Q: What is the target, and where does the binder sit?

A: It is a putative RNA-binding Zn ribbon-like protein from Actinomycetes, possibly a single domain of it. The binder, a nanobody, lies across helices and loops that offer exposed backbone, a hydrophobic patch and several charged side chains. The structures and outcomes here are all computed, not measured.

Q: The target sequence is MSKVVRSDEDLLLTLLNSSPLLDGEPRDELRGPGAGAWLRTHEIPGTPRTSRELRDAIAAVVRGEARPTTLQHYLHAVRQIPVLTEEGVQWKTIGGGIGARAVLAWAALGDRLRACENDQECRLFLIDRSKPNTRRWCSMKTCGNRLKARRHHEKLKSPTD

The starting nanobody is QVQLQESGGGLVQAGDSLRLSCTTSGSTAGYKLMGWFRQAPGEEREFGASILRSDETEYADSVKGRFTISRDNAKNTVYLQMNSLKAEDTAVYYCAASRGYSFTGPEEAYYWGQGTQVTVSS

Predicted complex (target, then binder):
Amino acid sequence: MSKVVRSDEDLLLTLLNSSPLLDGEPRDELRGPGAGAWLRTHEIPGTPRTSRELRDAIAAVVRGEARPTTLQHYLHAVRQIPVLTEEGVQWKTIGGGIGARAVLAWAALGDRLRACENDQECRLFLIDRSKPNTRRWCSMKTCGNRLKARRHHEKLKSPTD
Amino acid sequence: QVQLQESGGGLVQAGDSLRLSCTTSGSTAGYKLMGWFRQAPGEEREFGASILRSDETEYADSVKGRFTISRDNAKNTVYLQMNSLKAEDTAVYYCAASRGYSFTGPEEAYYWGQGTQVTVSS
């Protein structure tokens, strides 16, 4: 039976979500003495420093705070090579470290990888794999319900008529 | 959802200046690109200007040098400063929001405002 392999998309999302807000306070799993253990637990290659740099670079692009071209250097060693098969040429991607894997996963996801819309209280990201691609929050249980409760309260406070 | 509301349109004379505003309500965390399109009578909606969350801007050739897009994040407002207005600038101006990094056409907009009329008399 084949070993279950963590997808690069799930690895990317785990990396991006390593700096949540907890009770309004910034937390960074990739800082401090536990960062190495956190990376090992989540099977993310690299050091805490290089993982923070990669995470923050991709996060800035997903948020529109930087352009995609700022990630180009992660791809400099990536090559596609042709491999002959009975059905012709198959193109294989090689030369990727964790930075290349993360950036290519981001590129493949396109706008399905997004920041949670509850950006006042949440710094998490989501991947929407559904056909409509309309998901707004990292989870309905956490951020979706908070925003519904807040909107209801604001309607009670300030209907301008 | 996100609503976009334009203001600042009106009737002006050629050579005048006008500043349009687009105020957003709701969260824009998922929409990194804002911009302005315009539509003259009988024509298709055409790109005018855009601004990314990084403050990088793009302009259509027809407005480059005369129009300036800017943003005030504290007010959730995007502005279009239009200088040296010409009769051919007469159009309904629409604010738009997108998840992309550049507008390739109006189909890339997720949200539109209702538009504000700008009329430039010669």

Numbering each chain sequentially, with no antibody scheme, what touches what?

A: In CDR1, S27 and A29 meet the target's E117 and D119. K32 and CDR2 lie along the target's stretch from R63 to R67. In CDR3, R99 pairs with the target's D111, and Y101 rests in the hydrophobic patch.

Q: What happens with Y to Q at position 101? The tyrosine rests against the target's V61, P68 and W106 and hydrogen-bonds with the backbone at V61 and R67.

A: Predicted affinity is much lower, and no reliable pose emerges. Glutamine can hydrogen-bond, but it probably cannot replace a broad aromatic ring on this nonpolar surface.

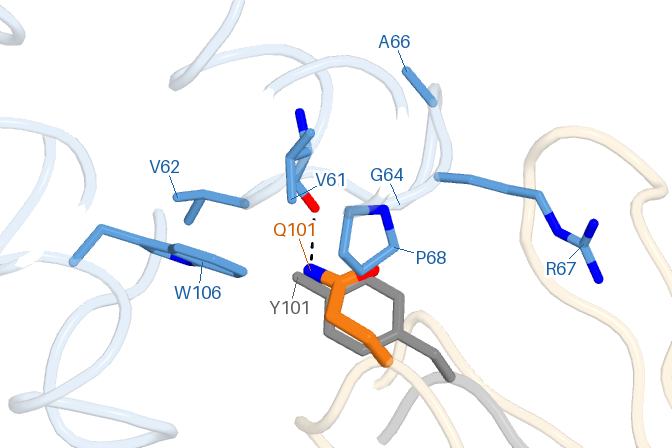
Y to Q at position 101 near the target's V61, P68 and W106, with the old side chain gray, the new one orange and target residues blue. In every panel, a dashed line is a polar contact in that particular model; only those that persist from model to model count as bonds in the text.

Q: What about S to G at position 54 with E to W at position 56, in CDR2? S54 touches the target's E65 and shares a backbone hydrogen bond with G64, while E56 forms a salt bridge with the target's R67.

A: Predicted affinity is higher, so this variant becomes the current lead. G54 keeps the backbone bond and W56 lies against R67, although the binder's S27 and L52 lose contacts. Tryptophan may suit arginine's flat, charged group, or glycine may ease the turn; their effects cannot be separated.

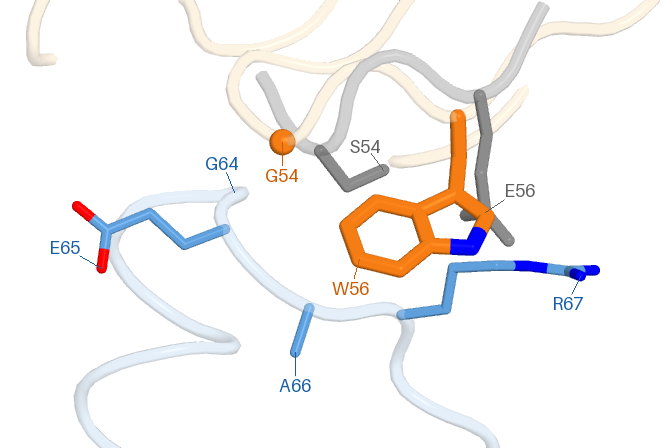
S to G at position 54 and E to W at position 56, beside the target's G64, E65 and R67.

Q: And L to F at position 52? This CDR2 leucine only grazes the target's G64 and R67.

A: That gives much lower predicted affinity. F52 merely brushes G64, and despite some new contacts elsewhere, the binder's Y101 loses its hydrogen bond to the target's V61. The bulkier ring may disturb the neighboring loops.

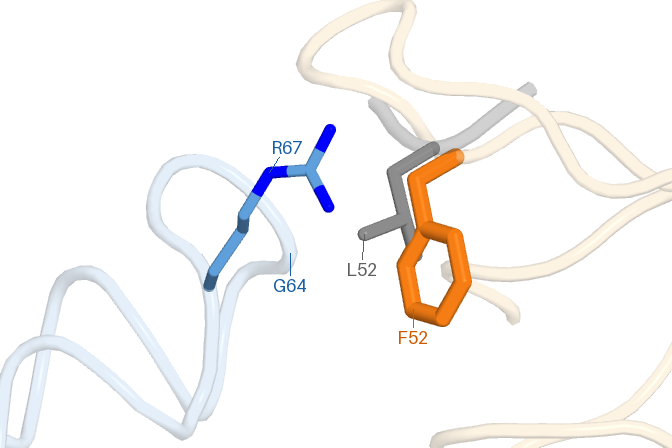
L to F at position 52, near the target's G64 and R67.

Q: Take S to A at position 27 with R to V at position 99. S27 now just brushes the target's E117. R99 lies against the target's D111 and R114, with a salt bridge to D111 and a hydrogen bond to the N133 backbone.

A: Predicted affinity is far lower. A27 grazes the target's R136, and V99 touches D111 with neither polar bond. Losing arginine's reach and charge is the likelier cause, though it is not isolated.

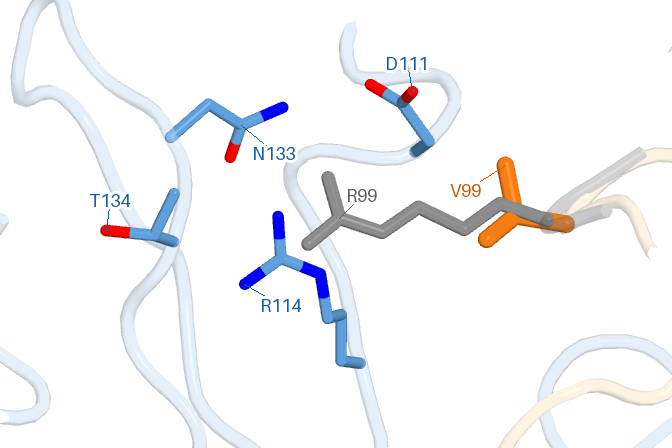
R to V at position 99, with the target's D111, R114 and N133.

Q: How about K to R at position 32, W to E at position 56 and G to R at position 105? K32 leans on the target's R63 and G64, W56 lies on R67, and G105 has no lasting contact.

A: Here predicted affinity is lower. Yet R32 hydrogen-bonds to the target's V62 backbone and E56 restores the salt bridge with R67, while R105 stays clear. The contacts do not explain the drop, though giving up tryptophan may contribute.

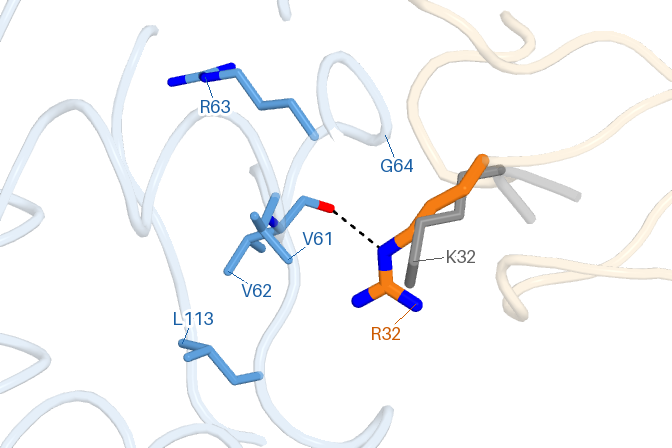
K to R at position 32, near the target's V62, R63 and G64.

Q: What does D to G at position 55 do? This CDR2 aspartate makes no consistent contact with the target.

A: With higher predicted affinity, this variant takes over as the current lead. G55 makes no contact either. The binder's S27 regains its hydrogen bond to the target's E117, while the binder's R53 loses one to R63. The benefit is probably indirect, perhaps a more relaxed turn or the removal of a negative charge.

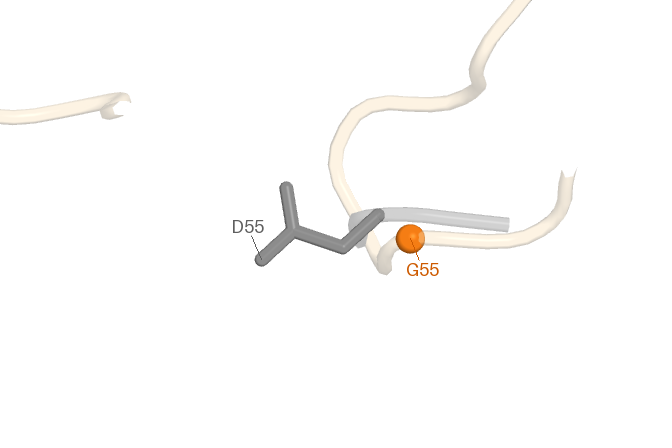
D to G at position 55, with no target residue close enough to be drawn.

Q: Consider R to K at position 53, G to K at position 54 and Y to W at position 110. R53 and G54 both hydrogen-bond backbone to backbone with the target's G64, and Y110 skims the target's N133 and T134.

A: Predicted affinity falls sharply, and the nanobody has no dependable placement. Lysine at position 54 may hinder the close backbone approach, but any of the substitutions could be responsible.

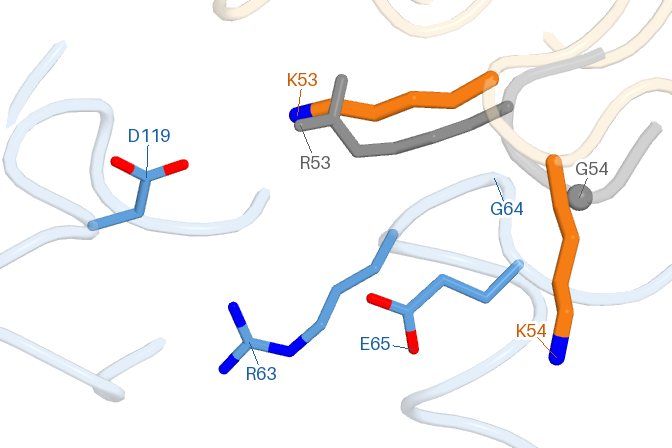
R to K at position 53 and G to K at position 54, near the target's R63, G64 and E65.

Q: In CDR1, what about S to G at position 27, T to D at position 28 and G to L at position 30? S27 hydrogen-bonds to the target's E117 backbone; the other two have no stable contact.

A: Predicted affinity is higher, and all three are carried into the current lead. D28 forms a salt bridge with the target's R136, while G27 and L30 stay clear. The binder's K32 and R53 gain hydrogen bonds to the target's backbone at V62 and R63, though A29 eases off D119. The loop may settle better as a whole, and no single substitution can be credited.

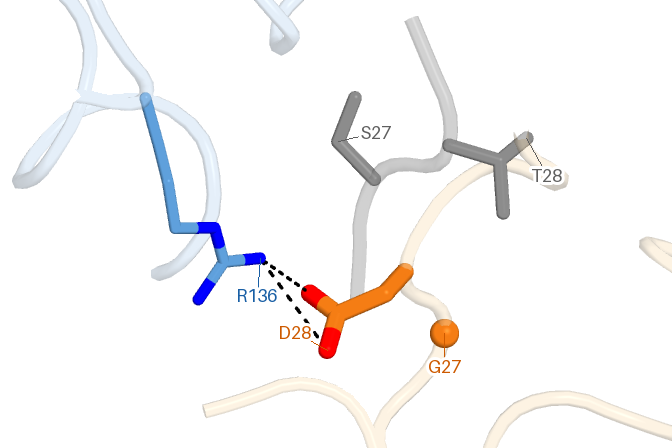
S to G at position 27 and T to D at position 28 near the target's R136, with the old binder laid onto the new pose.

Q: Then D to E at position 28, where the aspartate pairs with the target's R136?

A: Predicted affinity is essentially unchanged, so D28 stays. Glutamate keeps the salt bridge but also comes near the target's negative E117. The extra length appears to offer no net benefit.

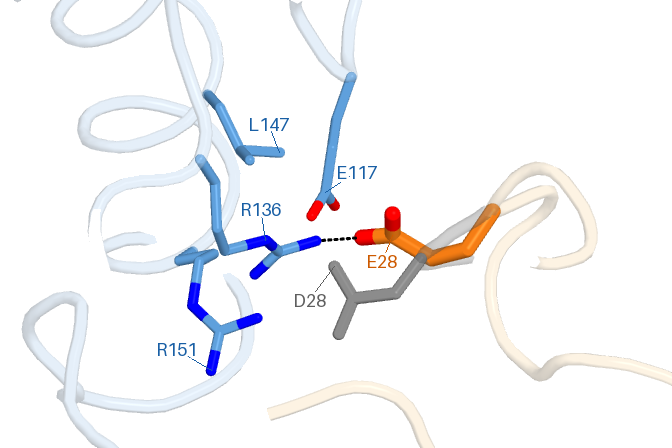
D to E at position 28, with the target's E117 and R136.

Q: Suppose we combine D to R at position 28, K to H at position 32 and R to Q at position 99. The old residues bond to the target's R136, V62, and D111 and N133, respectively.

A: The result is much lower predicted affinity. The pose shifts, with R28 taking over the salt bridge to D111 and Q99 only touching it. H32 makes faint contacts, and the binder's R53 loses its bonds to the target's R63 and G64. One relocated salt bridge apparently cannot repay these losses.

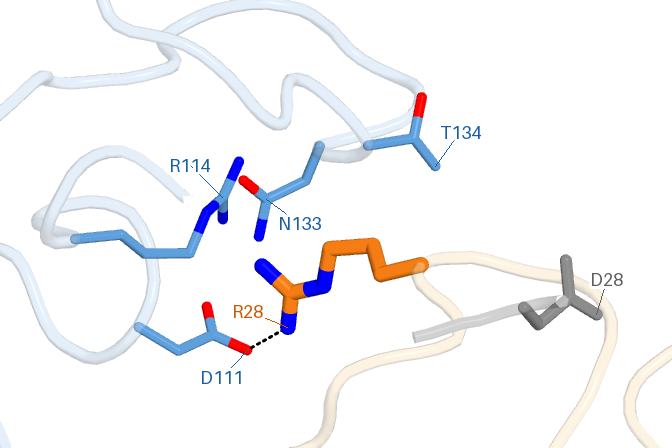
D to R at position 28 near the target's D111, R114 and T134, with the old binder laid onto the new pose.

Q: And G to T at position 54 with R to T at position 99? G54 bonds to the target's G64 backbone, and R99 to the target's D111 and N133.

A: Predicted affinity is far lower, with no trustworthy pose. Threonine lacks arginine's length and charge, and its branching may also strain the CDR2 turn. Either could account for the loss.

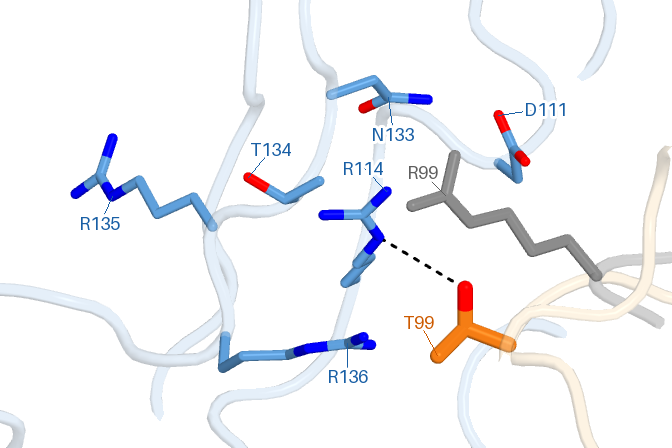
R to T at position 99, near the target's D111, R114 and N133.

Q: What follows from A to W at position 29 with Y to F at position 101? A29 lightly touches the target's E117 and D119, and Y101 covers the hydrophobic patch while hydrogen-bonding to the target's V61.

A: Predicted affinity is lower. F101 still covers the patch but has no hydroxyl for that bond, and W29 only skims D119. The binder's D28 and R99 lose their salt bridges, and K32 its hydrogen bond. Both the missing hydroxyl and the added bulk may loosen the fit.

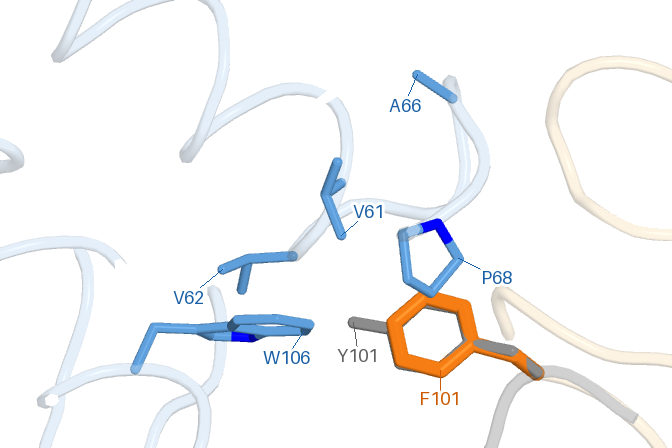
Y to F at position 101, against the target's V61, P68 and W106.

Q: What about D to N at position 28, the partner of the target's R136?

A: Predicted affinity stays about the same, and the current lead keeps D28. Asparagine hydrogen-bonds to R136, suggesting that a neutral polar partner serves as well as a charged one.

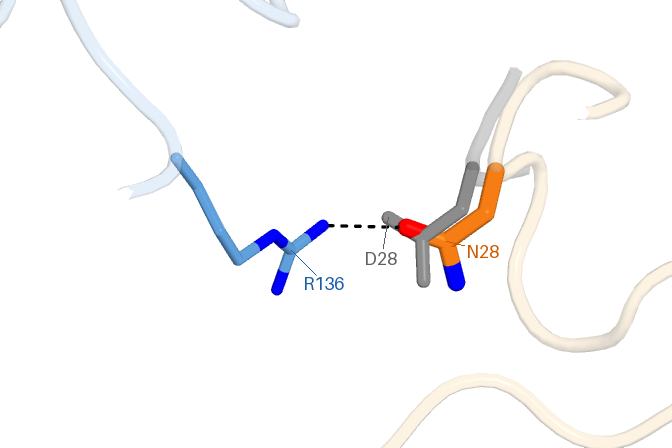
D to N at position 28, beside the target's R136.

Q: How does A to I at position 29 fare with Y to F at position 31? Both old residues graze the target's E117, and A29 also grazes D119.

A: This variant has much lower predicted affinity. I29 presses against E117 and F31 makes no regular contact. The binder's R53 gains a salt bridge with D119, while D28 loses its own with the target's R136. Greater hydrophobicity may suit this acidic edge poorly, but the contacts leave the size of the drop unexplained.

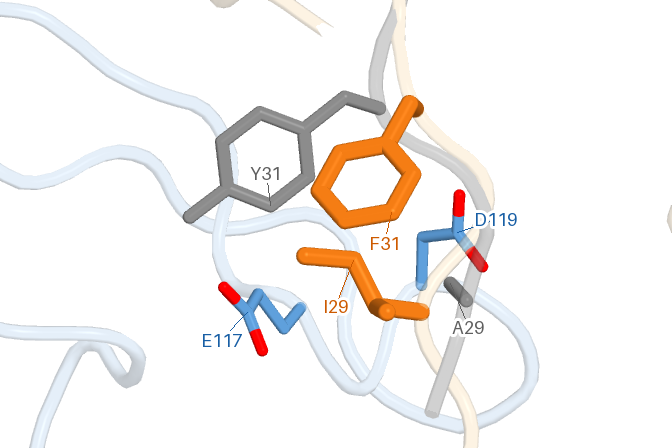
A to I at position 29 and Y to F at position 31, near the target's E117 and D119.

Q: And K to Y at position 32, W to Y at position 56 and Y to F at position 101? K32 and Y101 hydrogen-bond to the target's backbone at V62 and V61, and W56 rests on the target's R67.

A: Predicted affinity is far lower. Y32 bonds to the target's V61 and G64 backbone, Y56 still meets R67, and F101 covers the patch without its hydrogen bond. The pose moves, and CDR2 makes new backbone bonds while the binder's R53 loses its hold on the target's R63 and G64. The new arrangement seems a poorer fit, with no one substitution clearly responsible.

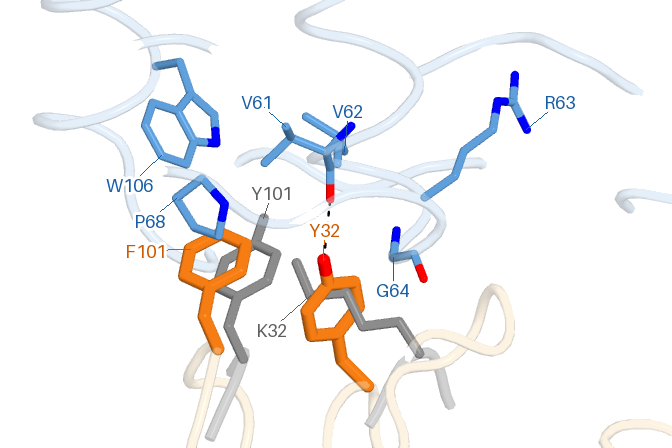
K to Y at position 32 and Y to F at position 101, with the target's V61, V62, G64, P68 and W106.

Q: Which design comes out best overall?

A: The one carrying G27, D28, L30, G54, G55 and W56. Its predicted affinity is much higher than the starting nanobody's, and its interface is modelled with confidence.

Its sequence is QVQLQESGGGLVQAGDSLRLSCTTSGGDALYKLMGWFRQAPGEEREFGASILRGGWTEYADSVKGRFTISRDNAKNTVYLQMNSLKAEDTAVYYCAASRGYSFTGPEEAYYWGQGTQVTVSS

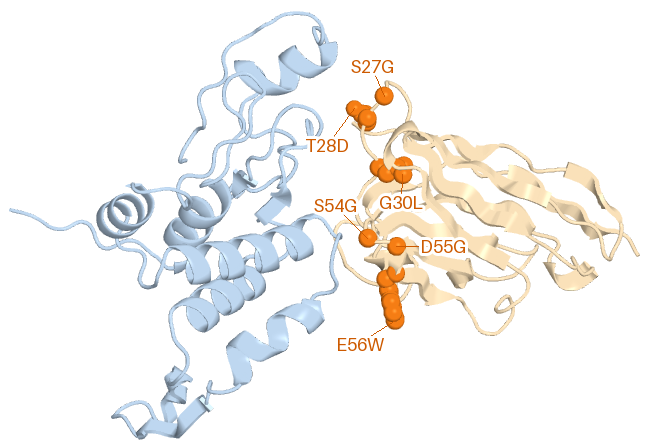
The final complex, with the target pale blue, the binder pale orange and side chains that differ from the start as orange spheres.

Q: What does this target want from a binder?

A: The predictions favor tyrosine at position 101, with its ring on the target's V61, P68 and W106 and its hydroxyl bonded to the backbone. They also favor arginine at position 99, reaching the target's D111 and N133, though it is only ever replaced alongside other residues.

The binder's K32, R53 and G54 hold the target's backbone from V62 to G64. Glycines at positions 54 and 55 suit that turn, with W56 against the target's R67. At position 28, aspartate, glutamate and asparagine serve about equally as partners for the target's R136.

The predictions disfavor glutamine at position 101 and phenylalanine at position 52. Less certainly, since these come in combinations, they disfavor phenylalanine at 101, shorter neutral residues at 99, lysine or threonine at 54, and bulky hydrophobic residues at 29.